# Fitting a minibinder to phosphoribosylglycinamide formyltransferase

This site on bacterial phosphoribosylglycinamide formyltransferase posed a problem of mixed chemistry. A helix, a strand and adjoining loops set nonpolar side chains among charged and polar ones, so a binder had to cover greasy surface without leaving polar groups short of partners. All structures and binding effects described here were computed, and none was measured.

Target sequence: MPQGDSAGHQAVRLVVLISGGGTTLVNLCHRIAAGSLNAQIPLVISSRPDAGGIERARQHGLEVVVCHRKEFPSTSSHSEAIFQLCRLHQADLVICGGFLSLLEVPEDFRNRVLNIHPSLIPSFCGKGFYGHHVHEAAIQRGVQFSGCTIHFVDNEYDHGPIILQRVVPVLPDDTPDALAQRVFDAESEAYPEAIELVANHRVQIVGRRTMILP

Starting 69-residue minibinder: NPDIDRMLKLLKRLIIQHMKDKGFSKDSIADVRGMFNDALKNAEDMGQGSQAMRDIGGRVHEFAEAMAQ

In silico complex, binder last:
């Protein structure tokens, strides 16, 4: 990865994938603008034409394209379109920010596609667990701890090697909205941290595990 | 192959518009459009579609480098 002209602004190039409101995208934009994440976002790709995050991306001056999942006969053709756009925009990393479609990650993007899930994987993850469904399930099950998980994407929902996790408490009187906000606050710190670790070649994958290098 | 056709048609529209927005010459855009049209005509499976797209991406980068000089 061509990270780091040490003298300057070798900002990692992120292509961000969305399917919904783009709250993760907006957090990344804020961290970049604040100087706390050394990155740029040359492209945002939405899997849905009605995703609220499209307008949010444009309001932040970002280029947005729609690769509408329903217009592709297969995951293979949808993924190929996405990754060709990533190549055109010279993406260093591909960041899923509320992206709900499966990806077939090509070899040249192995270990360069990240996702964040709003639970402590393996709990409350997999097909059907997205958005408030995760927090509703955590509350209904009665867990006392939740959090978020950042992981590499490997063609199955929420199954790639974990990069890092952050724990938050589940309070006795939590609503799903209260828990969602607490988890999102943790995500807002954790995702930029994981992106910087990967961009700086500090994450080594050993089998299904990761090691954070000094 | 409808998978390949959908992929190539979407990418053709987006990449040609990207080149126009970045000020590529009409000759460069026509060259890339021709590559897309050839791929739409000739690619028979996803492997061939992917190879055509890698070739197209390389060509766009060549034109971009020539513009920067």
């Amino acid at each position: 990865m061509p990270q780091g002209d040490s003298a300057g602004h070798q900002a990692v190039r992120l292509v961000v994938l969305i399917s919904g409101g783009g709250t993760t995208l907006v957090n990344l934009c804020h961290r970049i603008a604040a100087g706390s994440l050394n990155a740029q976002i040359p492209l945002v790709i939405s899997s849905r034409p009605d995703a609220g995050g499209i307008e949010r991306a444009r309001q932040h001056g970002l280029e947005v394209v729609v690769c509408h999942r329903k217009e592709f006969p297969s995951t293979s053709s949808h993924s190929e379109a996405i990754f060709q756009l990533c190549r055109l925009h010279q993406a260093d990393l591909v960041i899923c920010g509320g992206f709900l479609s499966l990806l077939e990650v090509p070899e040249d993007f192995r270990n360069r596609v990240l996702n964040i899930h709003p639970s402590l994987i393996p709990s409350f993850c997999g097909k059907g667990f997205y958005g408030h469904h995760v927090h509703e399930a955590a509350i209904q099950r009665g867990v006392q701890f939740s959090g978020c998980t950042i992981h590499f994407v490997d063609n199955e929902y929420d199954h790639g090697p974990i990069i890092l996790q952050r724990v938050v408490p589940v309070l006795p009187d939590d609503t799903p909205d209260a828990l969602a906000q607490r988890v999102f606050d943790a995500e807002s710190e954790a995702y930029p941290e994981a992106i910087e670790l990967v961009a700086n070649h500090r994450v080594q994958i050993v089998g299904r595990r990761t090691m954070i290098l000094p | 192959n409808p998978d390949i056709d959908r992929m190539l048609k979407l990418l053709k529209r987006l990449i040609i518009q990207h080149m126009k927005d970045k000020g590529f010459s009409k000759d460069s855009i026509a060259d890339v459009r021709g590559m897309f049209n050839d791929a739409l005509k000739n690619a028979e499976d996803m492997g061939q579609g992917s190879q055509a797209m890698r070739d197209i991406g390389g060509r766009v980068h060549e034109f971009a480098e020539a513009m920067a000089q």

Each round compared a variant with the parent sequence, the best design up to that point.

## Round 1: Leu11→Phe + His18→Leu

On binder helix 1, Leu11 lay against target Ala81, Gln84 and Leu85, and His18 against target Leu88. The takeaway was that predicted binding held roughly steady, so the parent sequence stayed. Leu18 still met Leu88, but Phe11 lost Leu85, and binder Asp3 lost its hydrogen bonds to the target. The added hydrophobicity apparently brought no net gain.

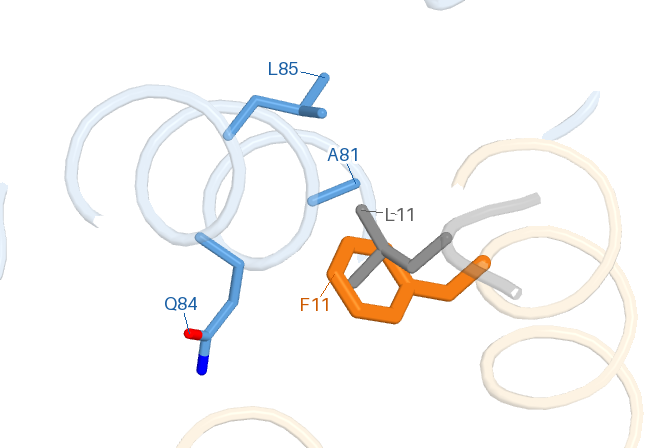
Leu11→Phe, with the old side chain gray, the new one orange, and target Ala81, Gln84 and Leu85 blue. Throughout, dashed lines are the polar contacts of just the one model drawn; the text follows the consensus of the predictions, so the two can differ.

## Round 2: Leu10→His + Met53→Val

Binder Leu10 touched target Cys67 and Phe72, while Met53, on helix 3, touched target Gln84. In a word, the prediction was worse, and both substitutions were dropped. The variant could not be placed reliably. Polar histidine may have suited its nonpolar neighbors poorly, or valine may have been too short.

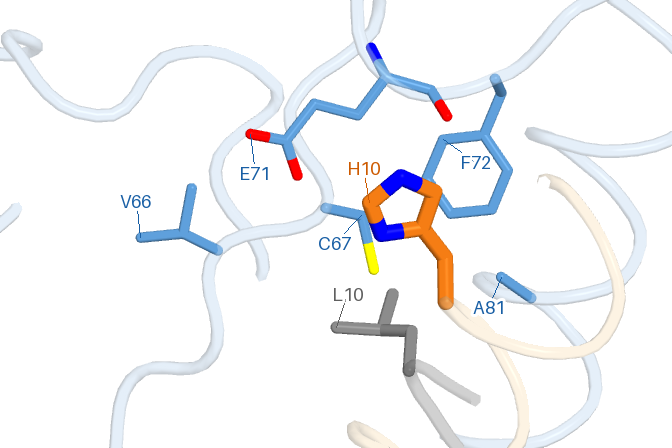
Leu10→His beside target Val66, Cys67, Glu71, Phe72 and Ala81.

## Round 3: Ser50→Phe

Ser50, on binder helix 3, hydrogen-bonded to target Glu80. The variant's predicted grip was looser than before, and it was set aside. Its position was uncertain, but phenylalanine has no hydroxyl, so losing that bond was a plausible cause.

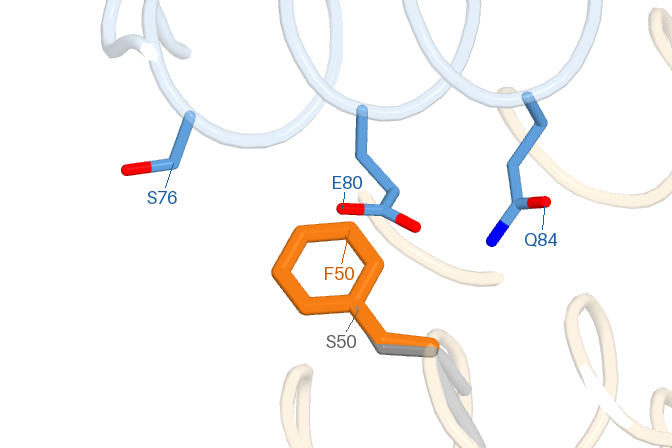
Ser50→Phe overlaid on the parent's pose, near target Ser76, Glu80 and Gln84.

## Round 4: Met7→His + Leu10→Trp

Binder Met7 rested on target Glu80, and Leu10 on target Cys67 and Phe72. With these substitutions, the target was expected to find the binder a looser partner, and neither was kept. No dependable arrangement emerged. Tryptophan may have been too bulky, though histidine could equally have been responsible.

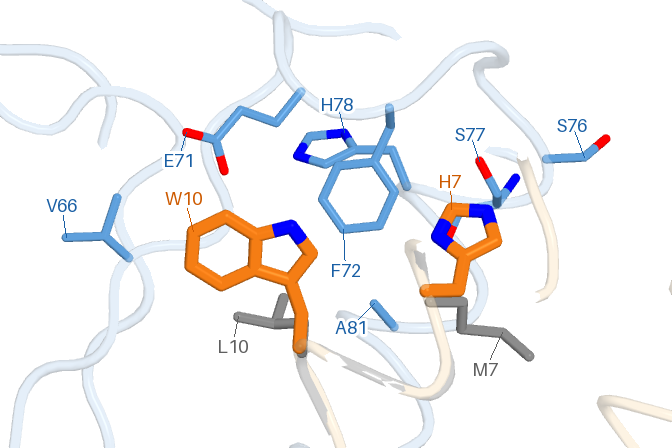
Met7→His + Leu10→Trp overlaid on the parent's pose, with target residues including Val66, Phe72, Ser77 and Ala81.

## Round 5: Gly57→Ile

Gly57, on binder helix 3, had no lasting contact with the target. As far as predicted binding went, the substitution was detrimental, and the parent sequence stood. The complex was too uncertain for contacts to explain why.

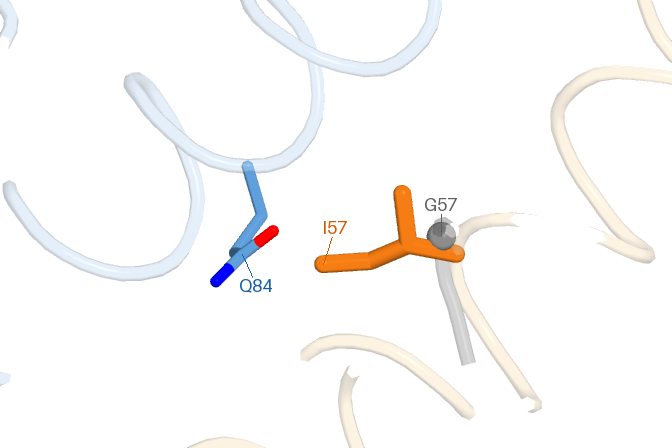
Gly57→Ile near target Gln84.

## Round 6: Asp3→Leu + His61→Tyr

Binder Asp3 touched target Pro73 and hydrogen-bonded to Ser74 and Ser77, while His61 on helix 3 grazed target Arg87, Leu88 and Gln90. The upshot was that modelled binding deteriorated, and the pair was discarded. The geometry was unresolved, but leucine's side chain cannot accept hydrogen bonds from serines, which may have mattered.

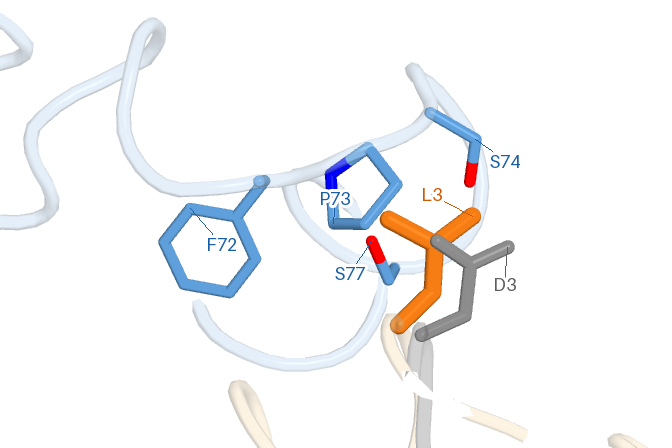
Asp3→Leu overlaid on the parent's pose, beside target Phe72, Pro73, Ser74 and Ser77.

## Round 7: Asp3→Leu + Met53→Leu + Val60→Ile

Binder Asp3 engaged the same target serines, Met53 touched target Gln84, and Val60 brushed target Leu88. The one-word summary of the prediction was worse, so nothing carried forward. No trustworthy placement was found. The two conservative substitutions could not be cleared, but removing the carboxylate was again a suspect.

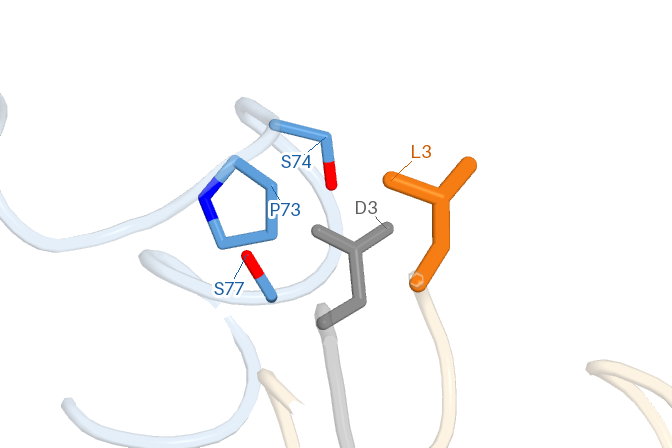
Asp3→Leu near target Pro73, Ser74 and Ser77.

## Round 8: Arg6→Ala + Leu14→Ala

On binder helix 1, Arg6 lay against target Glu71 and Pro73 and hydrogen-bonded to the Glu71 backbone, while Leu14 touched target Leu85. The computed grip was looser than the parent's, and the variant was dropped. Without a reliable structure, the cost could not be assigned to either truncation.

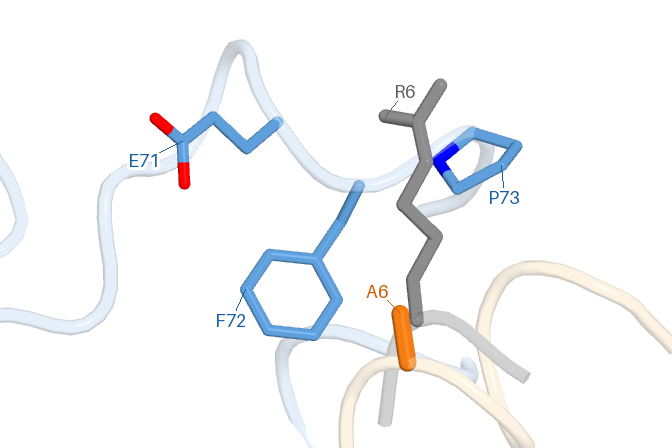
Arg6→Ala overlaid on the parent's pose, beside target Glu71, Phe72 and Pro73.

## Round 9: Asp3→Met + Ile15→Leu + His18→Gln

Binder Asp3 bonded to target Ser74 and Ser77, and His18 leaned on target Leu88, which Ile15 only skimmed. These substitutions were predicted to give the target a looser partner and were not retained. The binding geometry was unclear, although another loss without Asp3 suggested that its hydrogen bonds were useful.

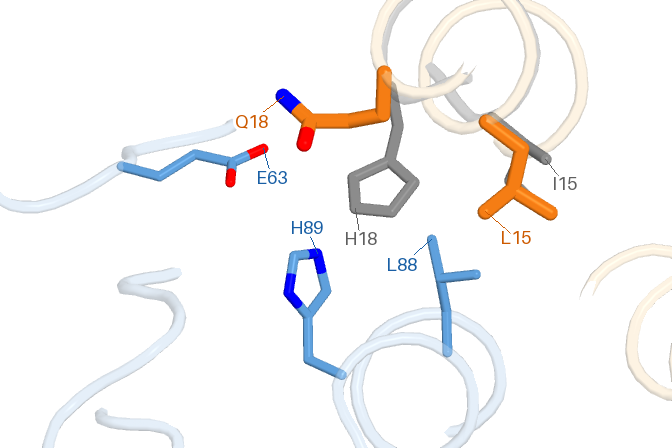
Ile15→Leu + His18→Gln overlaid on the parent's pose, near target Glu63, Leu88 and His89.

## Round 10: Lys41→Glu + Asp45→Thr + Ser50→Asp

Binder Lys41, on helix 2, and Asp45, in a loop, had no persistent target contacts, whereas Ser50 bonded to target Glu80. For predicted binding, the combination was detrimental, and the parent sequence remained. Placement was doubtful, but Asp50 may have put a repelling charge where Glu80 had found a hydrogen-bond donor.

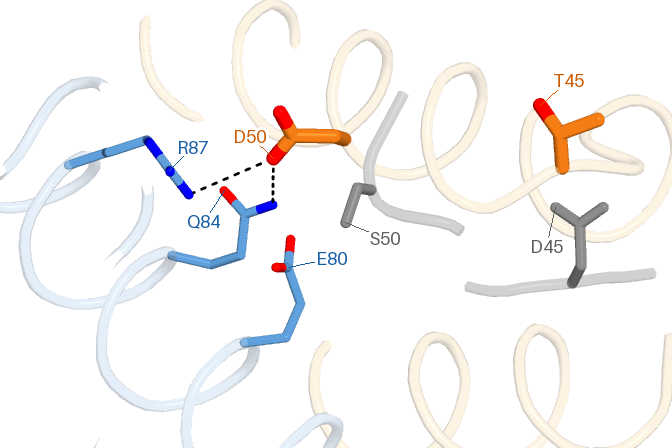
Asp45→Thr + Ser50→Asp with target Glu80, Gln84 and Arg87.

## Round 11: Arg6→Ala

Binder Arg6, which contacted target Glu71 and Pro73, was now replaced alone. The takeaway was that predicted binding improved greatly, and this variant became the parent sequence.

Ala6 gave up the hydrogen bond and settled against target Phe72, while binder Ile15 replaced His18 in packing against target Leu88. A small side chain probably let helix 1 sit more comfortably against the target loop. The comparison also implicated Leu14→Ala in the loss of round 8.

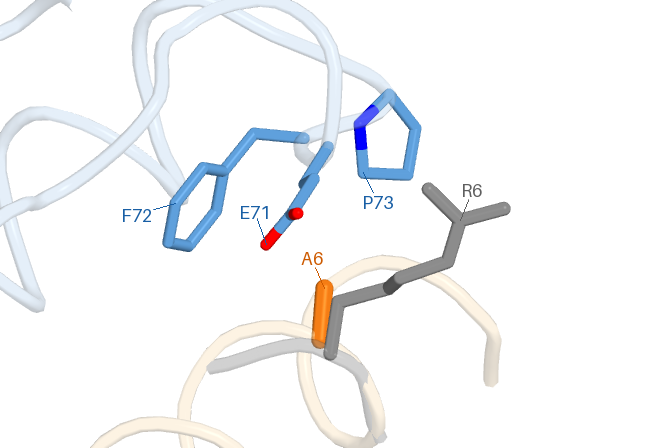
Arg6→Ala beside target Glu71, Phe72 and Pro73.

## Round 12: Leu10→Phe + Gly57→Ile

Binder Leu10 touched target Cys67 and Phe72, and Gly57 now just reached target Leu88. In brief, the prediction was far better, and both substitutions joined the parent sequence.

Phe10 kept leucine's partners and added target Val66, Ala81 and Leu85, apparently filling a nonpolar patch between strand and helix. Ile57 met target Gln84, Arg87 and Leu88, and binder Ser50 gained a hydrogen bond to Gln84. Since Gly57→Ile alone had ranked worse, any benefit from it presumably depended on Ala6, Phe10 or both.

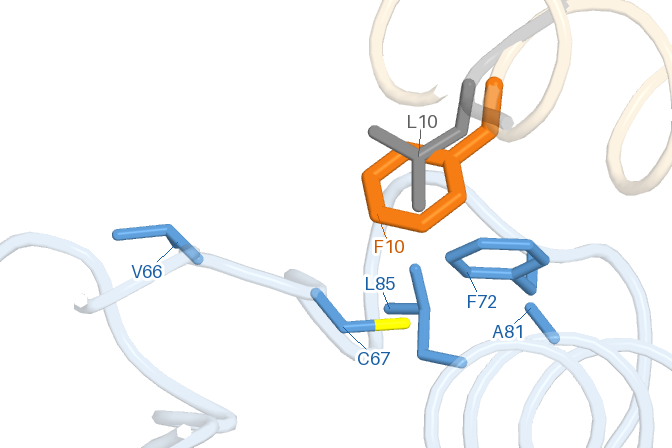
Leu10→Phe among target Val66, Cys67, Phe72, Ala81 and Leu85.

## Round 13: Leu14→Ala + Asn37→Asp + Gly49→Phe

Binder Leu14 lay against target Val65 and Leu85, while Asn37 on helix 2 and Gly49 on helix 3 had no stable target partners. The target was expected to find this variant a tighter partner, and all three substitutions were carried forward.

Phe49 covered target Glu80 and Gln84, although binder Met46 lost its contacts with target Ser77 and Glu80. Asp37 stayed out of the interface. Ala14 scarcely reached leucine's partners, but binder Phe10 extended to Val65, perhaps making a previously costly truncation tolerable. Phe49 was a plausible source of the gain, but it was not tested alone.

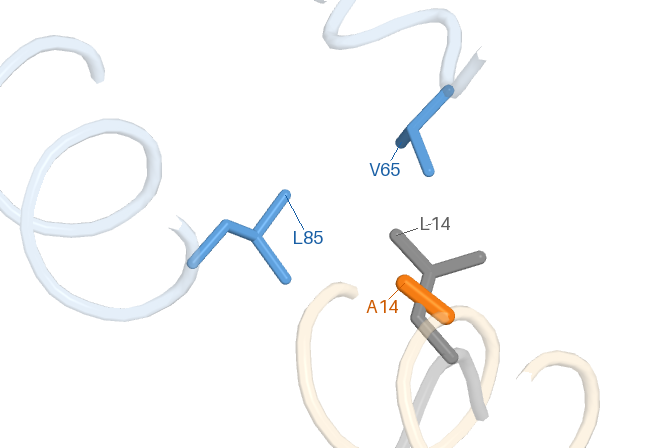
Leu14→Ala beside target Val65 and Leu85.

## Round 14: Phe10→Trp + Leu11→Trp + His61→Val

Binder Phe10 occupied the nonpolar patch, and Leu11 touched target Ala81, Gln84 and Leu85. His61 met target Leu88 and Gln90, hydrogen-bonding to the Leu88 backbone. For modelled binding, the set was strongly detrimental and was rejected.

The binder shifted. Trp11 kept leucine's partners, but Trp10 held no consistent contact, Val61 retained only Gln90, and Asp3 lost its serine bonds. Binder Arg54 also approached the like-charged target Arg87. The two indole rings were probably too large for the original fit.

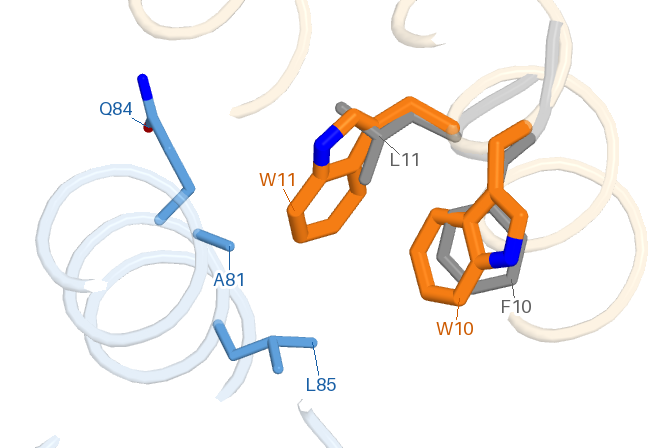
Phe10→Trp + Leu11→Trp, with the parent overlaid on the new pose, near target Ala81, Gln84 and Leu85.

## Round 15: Phe10→Tyr + Phe49→Asn

Binder Phe10 spanned the nonpolar patch, and Phe49 covered target Glu80 and Gln84. The variant's predicted grip was far looser than before, so the parent sequence stood. Tyr10 kept only target Phe72, and Asn49 made no lasting contact. The cost of burying a hydroxyl and the loss of the ring at position 49 may both have contributed.

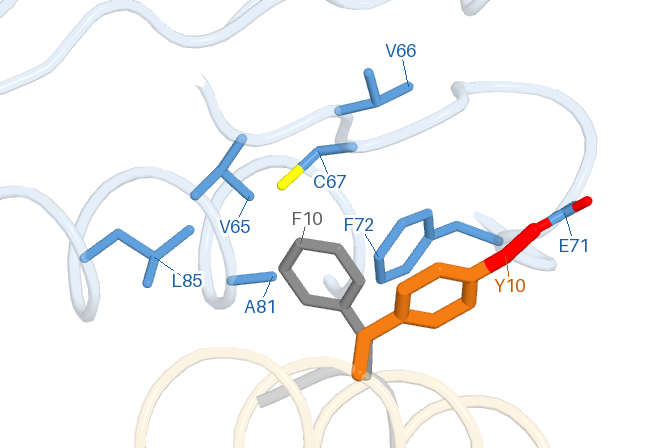
Phe10→Tyr among target Val65, Val66, Cys67, Glu71, Phe72, Ala81 and Leu85.

## What the target favored

The best design came from round 13 and carried Arg6→Ala + Leu10→Phe + Leu14→Ala + Asn37→Asp + Gly49→Phe + Gly57→Ile. It was predicted to bind far better than the start, with a confidently modelled interface.

Final sequence: NPDIDAMLKFLKRAIIQHMKDKGFSKDSIADVRGMFDDALKNAEDMGQFSQAMRDIIGRVHEFAEAMAQ

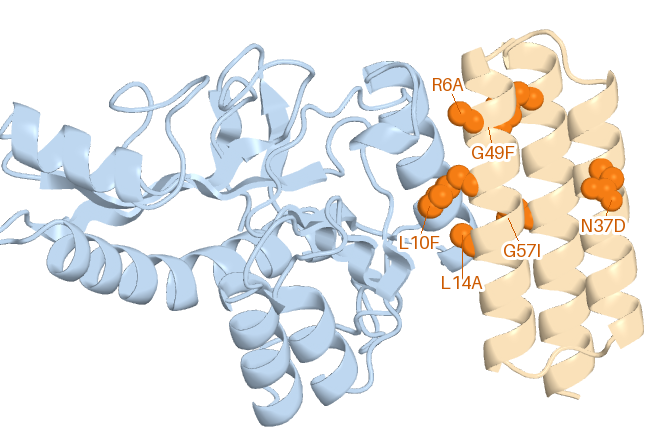
The final complex, with the target pale blue, the binder pale orange, and side chains that differ from the start as orange spheres.

The predictions favored a nonpolar center of carefully matched size. On binder helix 1, this meant small Ala6 against target Phe72 and Pro73, aromatic Phe10 between strand and helix, and Met7, Leu11 and Ile15 along the target helix. Hydrophobic Phe49, Met53, Ile57 and Val60 on binder helix 3 followed that helix from Glu80 to Leu88.

Polar contacts framed this center. Binder Asp3 hydrogen-bonded to target Ser74 and Ser77, His18 to target Glu63, and His61 to the target's Leu88 backbone. Binder Arg13 and Lys22 formed salt bridges with target Glu71 and Glu63, respectively.

The predictions disfavored arginine at binder position 6 and phenylalanine at 50. On the less direct evidence of combined substitutions, they also argued against nonpolar residues at 3, aspartate at 50, and histidine, tyrosine or tryptophan at 10. Ala14 and Ile57 appeared in both better and worse variants, so their value had to be judged together with the rest of the interface.